# What Does OhrA Ask of a Minibinder?

The target is the organic hydroperoxide resistance protein OhrA, from Bacillales.

Target sequence: MSDILYTSTVTAVGGRERKVQSSDGVINLETVLPGSQREESEKATNPEQLFAAAYAACFDSALQIVASKEQVKFDSEVTANVGISEEDEGYRLAIHLQVKGNNIEKSQLEDFVQKANQIWPYSEEKRANMDFTIEVQ

Starting minibinder sequence: DDEDEDEFDEELFKKFMSFLMDIFFEVFLDKDPTDEAIDSYSDKIVDFYRENGPKVKSPYERRFFANLAALFLAFLFALRRRIKFLKN

Structure prediction before any mutation:
Amino acid sequence: MSDILYTSTVTAVGGRERKVQSSDGVINLETVLPGSQREESEKATNPEQLFAAAYAACFDSALQIVASKEQVKFDSEVTANVGISEEDEGYRLAIHLQVKGNNIEKSQLEDFVQKANQIWPYSEEKRANMDFTIEVQ
Amino acid sequence: DDEDEDEFDEELFKKFMSFLMDIFFEVFLDKDPTDEAIDSYSDKIVDFYRENGPKVKSPYERRFFANLAALFLAFLFALRRRIKFLKN
């Protein structure tokens, strides 16, 4: 088995190119500077978008683990909207998840969402620094 | 039934997710991270995966966790770029 699948590196290329690249080529994205108007014209990513992608993938996997334990198969879709705002005394994180399911009753999906959300509970200190909401569609 | 192994090792899944989310919150609560601090967070991710990655038996779980690490590393490097710009 190739060890390449278990070890990946990500390289930030500074200066003119402003990219993040993984060694396996799965990630090859341009990034923007703060306050830049290039984000709209350059189709570049930012830290909020990258975190949103990771969080959505994590939550979707948690949903499928919960469903598998109850021997339920369904098609899930998780959309994460992430914002980071800077305040005088620190940062505030906003995460809004939208969860859809096909081939599942809405009430059962709501139950799975609650169970998935408990897989890695946040401390009250961490919760105080974030706005976290989940909408089940 | 799918032969792609529907069963996750739930203990390892929780361990990986808890680790990555803890890293994210440590980075988020770090009000003034330096380049060295960002490098330290990325080193923690790489070291964690080198130690724990071989414990994941499912090829699909291994790929999932590897891709997730790449996303988190990309997040860290994009954030380092933003912080470096704001401090100048």

Everything that follows, the structures as well as the verdicts on binding, came out of a computer model, and none of it was measured in the lab.

## 1. A70M and F85M

The first variant carried two substitutions in the binder's helix 3, A70M and F85M. Together they were predicted to weaken binding, so the starting design remained the working design.

The contacts don't explain this. A70 had only brushed the target's V10, S22 and I27, and M70 settled firmly against all three. At the other position, M85 kept the contacts of F85 with L33 and P34. One possibility is that the longer side chain at 70 was too bulky for its place, but the two changes came together and neither can be blamed alone.

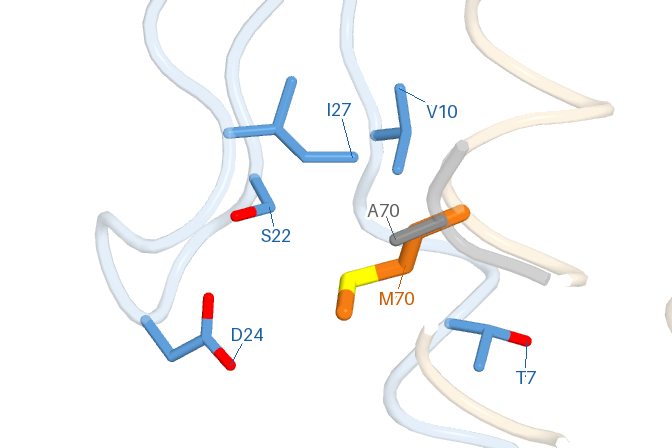
Close-up of A70M, with the old side chain in gray, the new one in orange and the target's T7, V10, S22, D24 and I27 in blue. In every panel, a dashed line is a polar contact in that particular model; the discussion ignores those that don't recur across predictions.

## 2. F28L and L68I

The next variant combined F28L in helix 1 with L68I in helix 3. It was predicted to strengthen binding, and both substitutions were carried forward.

F28 had lain against the target's I84, Y91 and L93. The smaller L28 let go of I84 but kept Y91 and L93. Across the interface, L68 had touched A54 and C58, and I68 kept only C58. Both positions stayed greasy while giving up a contact, so counting neighbors would have misled us. Elsewhere, the binder's F8 picked up S61 beside I65. A better overall fit is a fair inference, though the pair can't be separated.

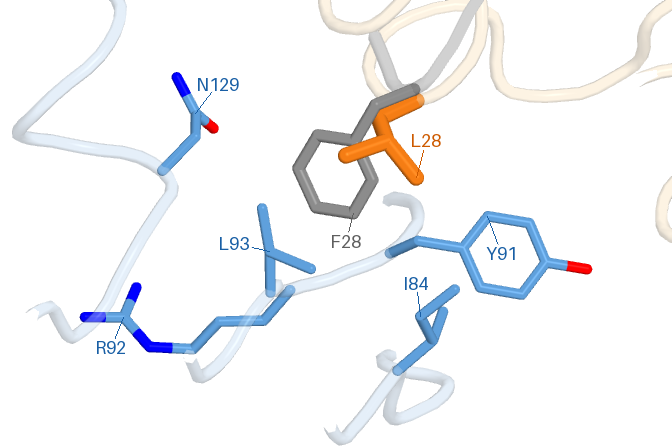
Close-up of F28L, with the target's I84, Y91, R92, L93 and N129.

## 3. M21F and G53A

Now M21F in helix 1, along with G53A in helix 2. The modelled interface improved, and the working design took on both.

M21 had been resting on the target's F51 and Y55. F21 held those two and added C58 and W120, reaching further into a patch of hydrophobic and aromatic residues. A flat aromatic ring plausibly suits such company. G53 had barely met L5, and A53 had no steady contact at all, so the interface gives little reason to credit it. Still, no variant tested M21F by itself.

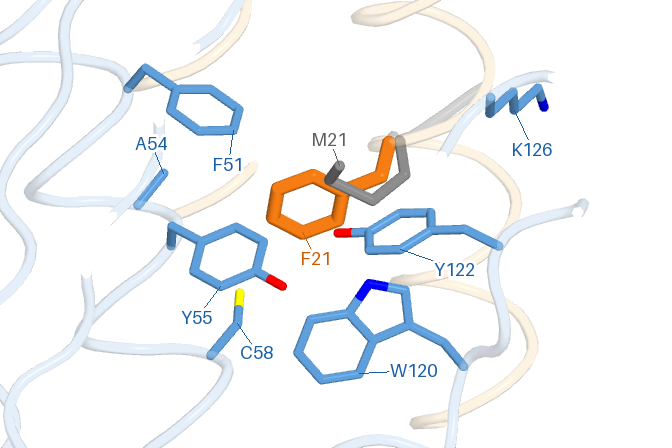
Close-up of M21F, with the target's F51, A54, Y55, C58, W120, Y122 and K126.

## 4. F24M, F25Y and D30N

Three substitutions arrived together here: F24M and F25Y in helix 1, and D30N in the loop that follows. The combination was expected to help, and all three joined the working design.

M24 kept the contact with the target's F51 but gave up L93. Y25 stayed on K126, gained N129, and left L93, Y122 and M130. D30 had touched nothing steadily, while N30 came lightly against E89, G90 and Y91. Removing a negative charge near the acidic E89 may have eased some repulsion. How much each change contributed is unknown.

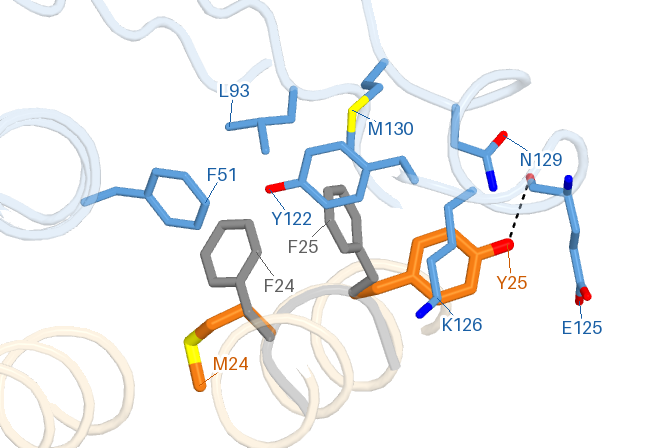
Close-up of F24M and F25Y, with the target's F51, L93, Y122, E125, K126, N129 and M130.

## 5. Y25F and L79K

This variant put phenylalanine back at position 25, Y25F, and added L79K in helix 3. It was predicted to destabilize the complex severely, and the working design stood.

F25 lost N129, kept K126 and returned to L93 and M130. L79 had only grazed the target's P47, and K79 made no steady contact. The whole pose also moved: L28 lost its backbone hydrogen bond with Y91, and the backbone of K31 lost its own bond to the same residue. Tyrosine's polar hydroxyl may suit the surroundings of K126 and N129 better than a bare ring, but L79K could equally have done the damage.

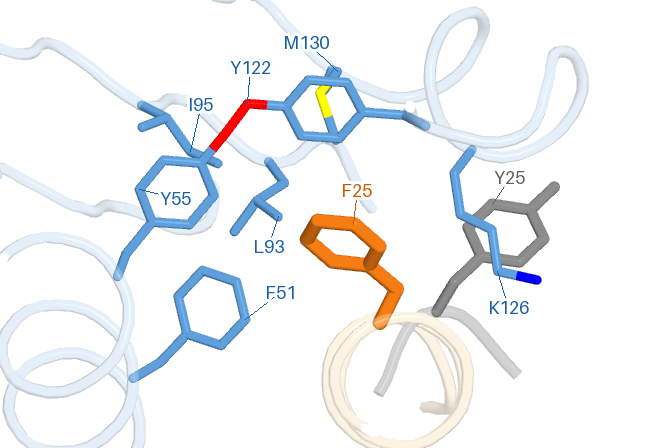
Close-up of Y25F, with the target's F51, Y55, L93, I95, Y122, K126 and M130.

## 6. M17P, Y25F and R80K

Y25F appeared again, this time with M17P in helix 1 and R80K in helix 3. Binding was predicted to weaken sharply, and nothing was carried forward.

P17 still touched the target's C58 and W120, just as M17 had. F25 again gave up N129, in exchange for F51, L93, Y122 and M130. Neither R80 nor K80 reached the target steadily. The pose shifted too, and the binder's E10, F13 and F21 each lost a hydrophobic contact. Proline is a poor fit inside a helix because it lacks the backbone hydrogen that helices use for bonding, so M17P is a reasonable suspect, though not a proven one.

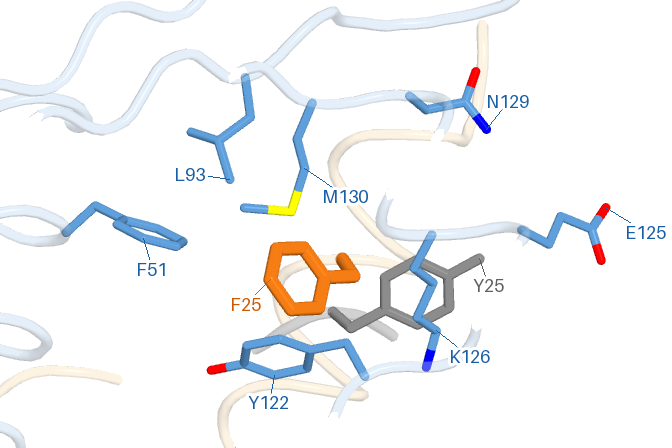
Close-up of Y25F, with the target's F51, L93, Y122, E125, K126, N129 and M130.

## 7. M17L, A66D and R82H

Next came M17L in helix 1 with A66D and R82H in helix 3. The modelled interface deteriorated badly, leaving the working design as it was.

L17 held on to C58 and W120. A66 had lightly touched the target's S8 and V10, and D66 touched nothing steadily. The most visible loss was at 82: R82 had lain on P34 and P47 and formed a salt bridge with E48, whereas H82 only skimmed P47. Losing that pairing of opposite charges probably hurt, but three changes share the result.

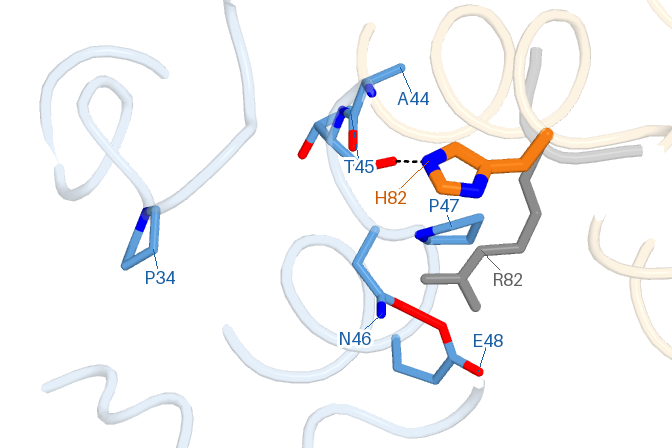
Close-up of R82H, with the target's P34, A44, T45, N46, P47 and E48.

## 8. E11D and V56A

A quieter pair followed: E11D in helix 1 and V56A in a loop. The prediction hardly moved, and the working design was kept.

Neither position had a steady contact with the target, before or after. E11D also preserved the negative charge, merely shortening the side chain that carries it. Changes away from the interface can matter through folding, but here there was no sign of it.

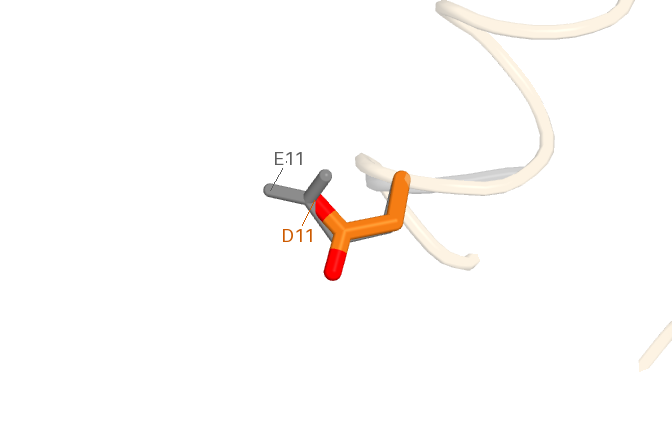
Close-up of E11D, with the old binder laid onto the new pose and no target residue close enough to be drawn.

## 9. F8T, K31M and R82W

This variant changed two loop positions, F8T and K31M, and one in helix 3, R82W. It was expected to hurt binding a great deal, and the working design did not change.

F8 had covered the target's S61 and I65; T8 reached neither. K31 had rested on D88, E89 and G90, with backbone hydrogen bonds to E89 and Y91, and M31 barely met E89 and G90. W82 actually gained I84 and kept P34, P47 and E48, but it could not form the salt bridge. The likeliest common thread is loss of positive charge beside acidic residues, at both 31 and 82.

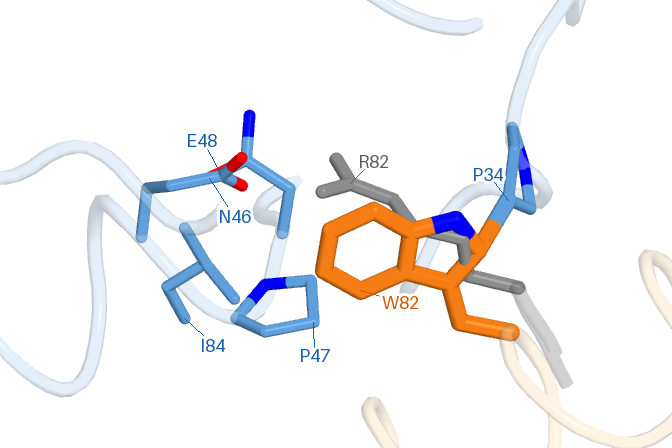
Close-up of R82W, with the target's P34, N46, P47, E48 and I84.

## 10. F64Y and A74G

Two helix 3 substitutions came next, F64Y and A74G. The complex was predicted to be less stable, so neither was kept.

F64 had packed against the target's A57, C58 and S61. The side chain of Y64 formed hydrogen bonds to the backbone of A57 and to S61, which sounds like a gain. A74, meanwhile, had sat on V20 and L50, and G74 only grazed them. The lost methyl group may have cost more than the new hydrogen bonds returned, but that is a guess about a pair.

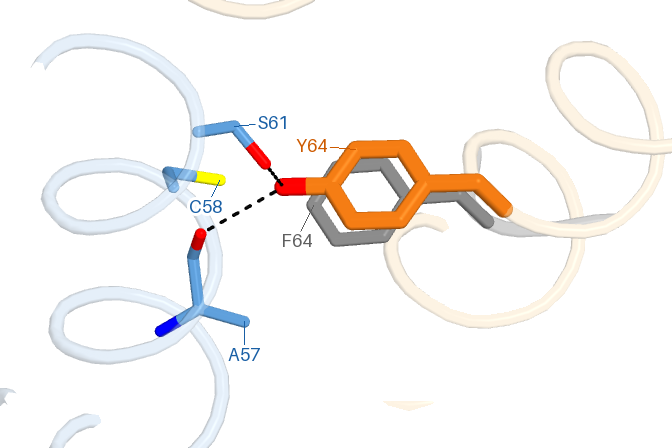
Close-up of F64Y, with the target's A57, C58 and S61.

## 11. M17P and Y25F

Here were M17P and Y25F once more, without R80K. The pair was predicted to weaken binding, though less drastically than the trio had been, and the working design held.

P17 again kept C58 and W120, and F25 again traded N129 for L93 and M130. The neighboring F13 lost its contacts with C58 and W120. A proline disturbing the helix around it would fit that loss. Why adding R80K made matters worse, the contacts don't say, since that residue never touched the target steadily.

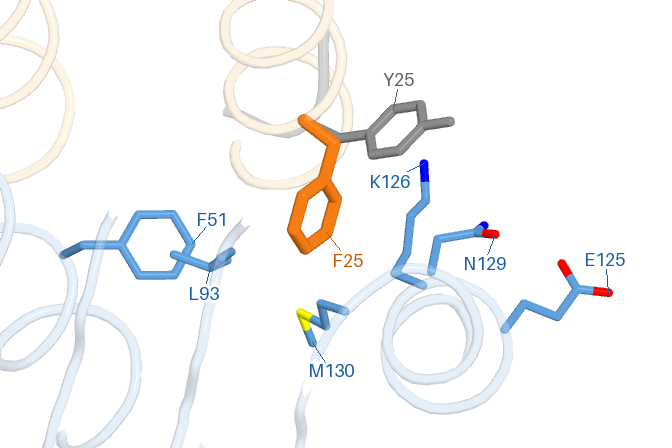
Close-up of Y25F, with the target's F51, L93, E125, K126, N129 and M130.

## 12. M17P and S42A

M17P returned with a different partner, S42A in helix 2. Again the modelled interface deteriorated, and the working design was retained.

P17 touched the same C58 and W120 as M17, and position 42 had no steady contact either way. With such a distant partner, suspicion falls more heavily on the proline, probably for its effect on the helix rather than for any contact it lost.

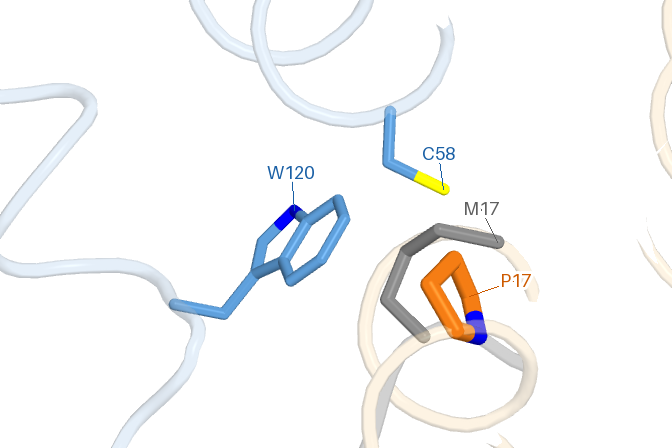
Close-up of M17P, with the target's C58 and W120.

## 13. P54K, R63K and R82L

The following variant held P54K in helix 2, with R63K and R82L in helix 3. It was predicted to bind less well, and all three were dropped.

P54 had touched the target's I4, and K54 moved to L5. R63 had lightly met D24, a contact K63 did not keep steadily. L82 stayed on P34 but lost both P47 and the salt bridge with E48. An uncharged side chain at 82 had again come with a poorer prediction, and again in mixed company.

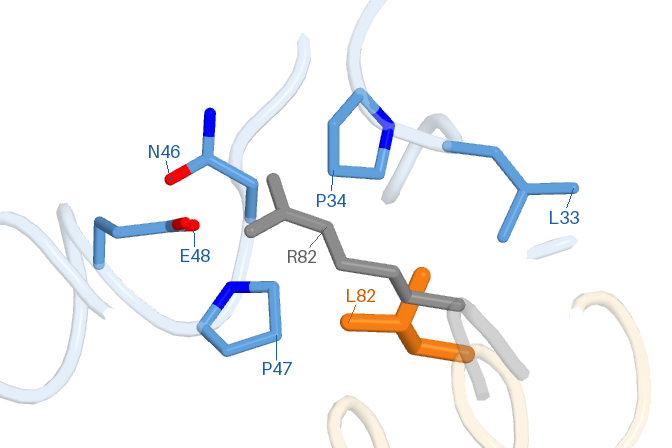
Close-up of R82L, with the target's L33, P34, N46, P47 and E48.

## 14. M24Y, L29K and A74Q

Now M24Y and L29K in helix 1, with A74Q in helix 3. Binding was predicted to suffer heavily, and the working design went on unchanged.

Y24 kept F51. K29 still brushed E89 and G90 but no longer N129. Q74 held L50 and lost V20, and the binder's F13, F75 and F77 each dropped a contact elsewhere. A larger, polar side chain at 74 probably sat poorly against hydrophobic V20 and L50, though the three effects can't be untangled.

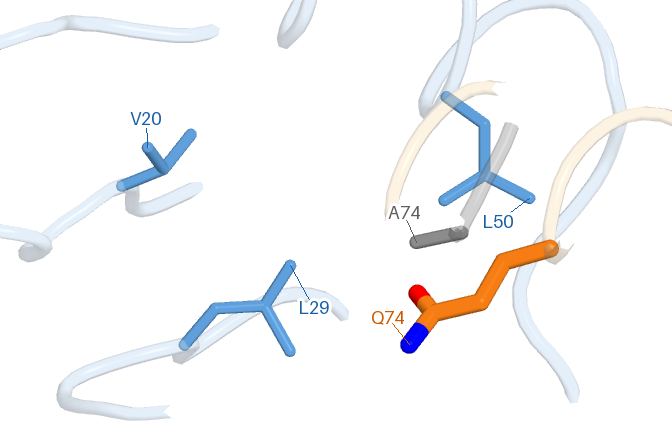
Close-up of A74Q, with the target's V20, L29 and L50.

## 15. M24W, F64W and F77A

Two tryptophans and an alanine made up this variant: M24W in helix 1, F64W and F77A in helix 3. It was predicted to destabilize the complex strongly, and none was adopted.

W24 kept F51 and added A54. W64 kept A57, C58 and S61 and gained a hydrogen bond to S61. A77, however, only grazed A12, where F77 had packed firmly. Shrinking that hydrophobic side chain may have cost something, yet extra bulk at 24 or 64 remains just as possible a cause.

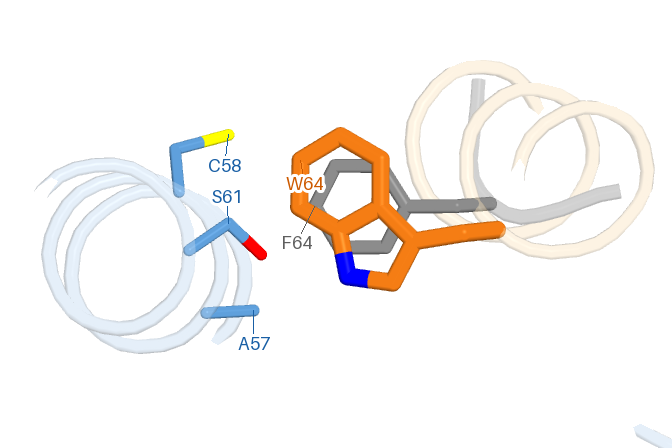
Close-up of F64W, with the target's A57, C58 and S61.

## 16. R62M, L73E and F75R

The last variant placed R62M, L73E and F75R in helix 3. The modelled interface deteriorated greatly, and the working design stayed put.

The model could not place this binder reliably, so its new contacts should not be read. Beforehand, L73 had lain on V10, and F75 on P47, F51 and I84, while R62 had no steady contact. Setting charges among those largely hydrophobic residues is the likely trouble.

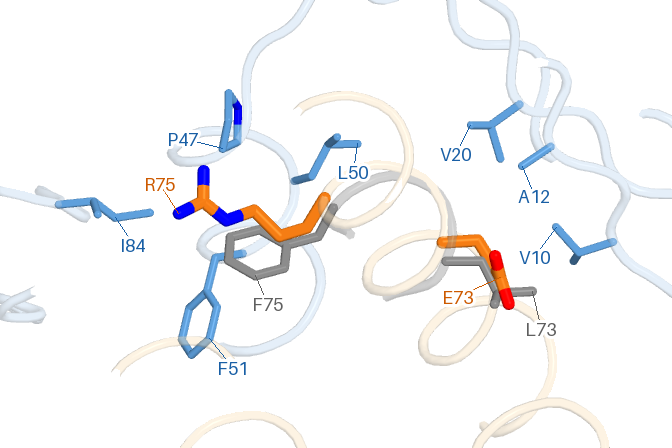
Close-up of F75R and L73E, with the variant laid onto the earlier design's pose and the target's V10, A12, V20, P47, L50, F51 and I84.

## The design that came through

The overall best was therefore the variant from section 4, carrying F24M, F25Y and D30N on top of F28L, L68I, M21F and G53A. It was predicted to bind far better than the starting design.

Final binder sequence: DDEDEDEFDEELFKKFMSFLFDIMYEVLLNKDPTDEAIDSYSDKIVDFYRENAPKVKSPYERRFFANIAALFLAFLFALRRRIKFLKN

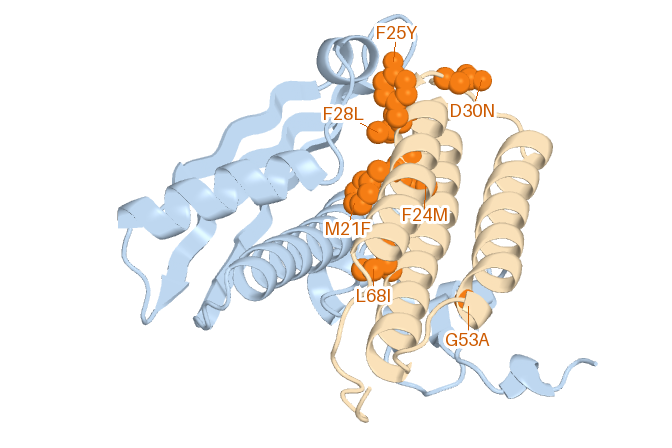
The whole final complex, with the target in pale blue, the binder in pale orange and the side chains that differ from the start as orange spheres.

## What this target wants from a binder

The predictions favor a hydrophobic core with charges at its edges. In helix 1, F13, M17 and F21 meet the target's C58 and W120. An aromatic side chain at 21 is favored, and proline at 17 is best avoided: all three variants containing it were predicted to do worse. M17L also fared badly, but only in a mixture.

At 24, methionine against F51 came with a gain, while tyrosine and tryptophan came with losses. At 25, tyrosine beside K126 and N129 looks preferable to phenylalanine. Both lessons rest on combined changes.

Helix 3 should offer hydrophobic side chains: F64 to A57, C58 and S61, L73 to V10, F75 to P47, F51 and I84, and F77 to A12. Position 74 seems to want something small but not too small, since alanine outlasted both glycine and glutamine near V20 and L50.

Charge belongs where the target can answer it. R82 pairs with E48, and histidine, tryptophan and leucine there all accompanied poorer predictions. K31 sits well beside D88 and E89, while E10 and D22 pair with K69 and K126. What to avoid is charge on the hydrophobic face, and the assumption that more contacts must mean better binding: A70M gained contacts in a variant that was predicted to do worse, and F28L lost one in a variant that was predicted to do better.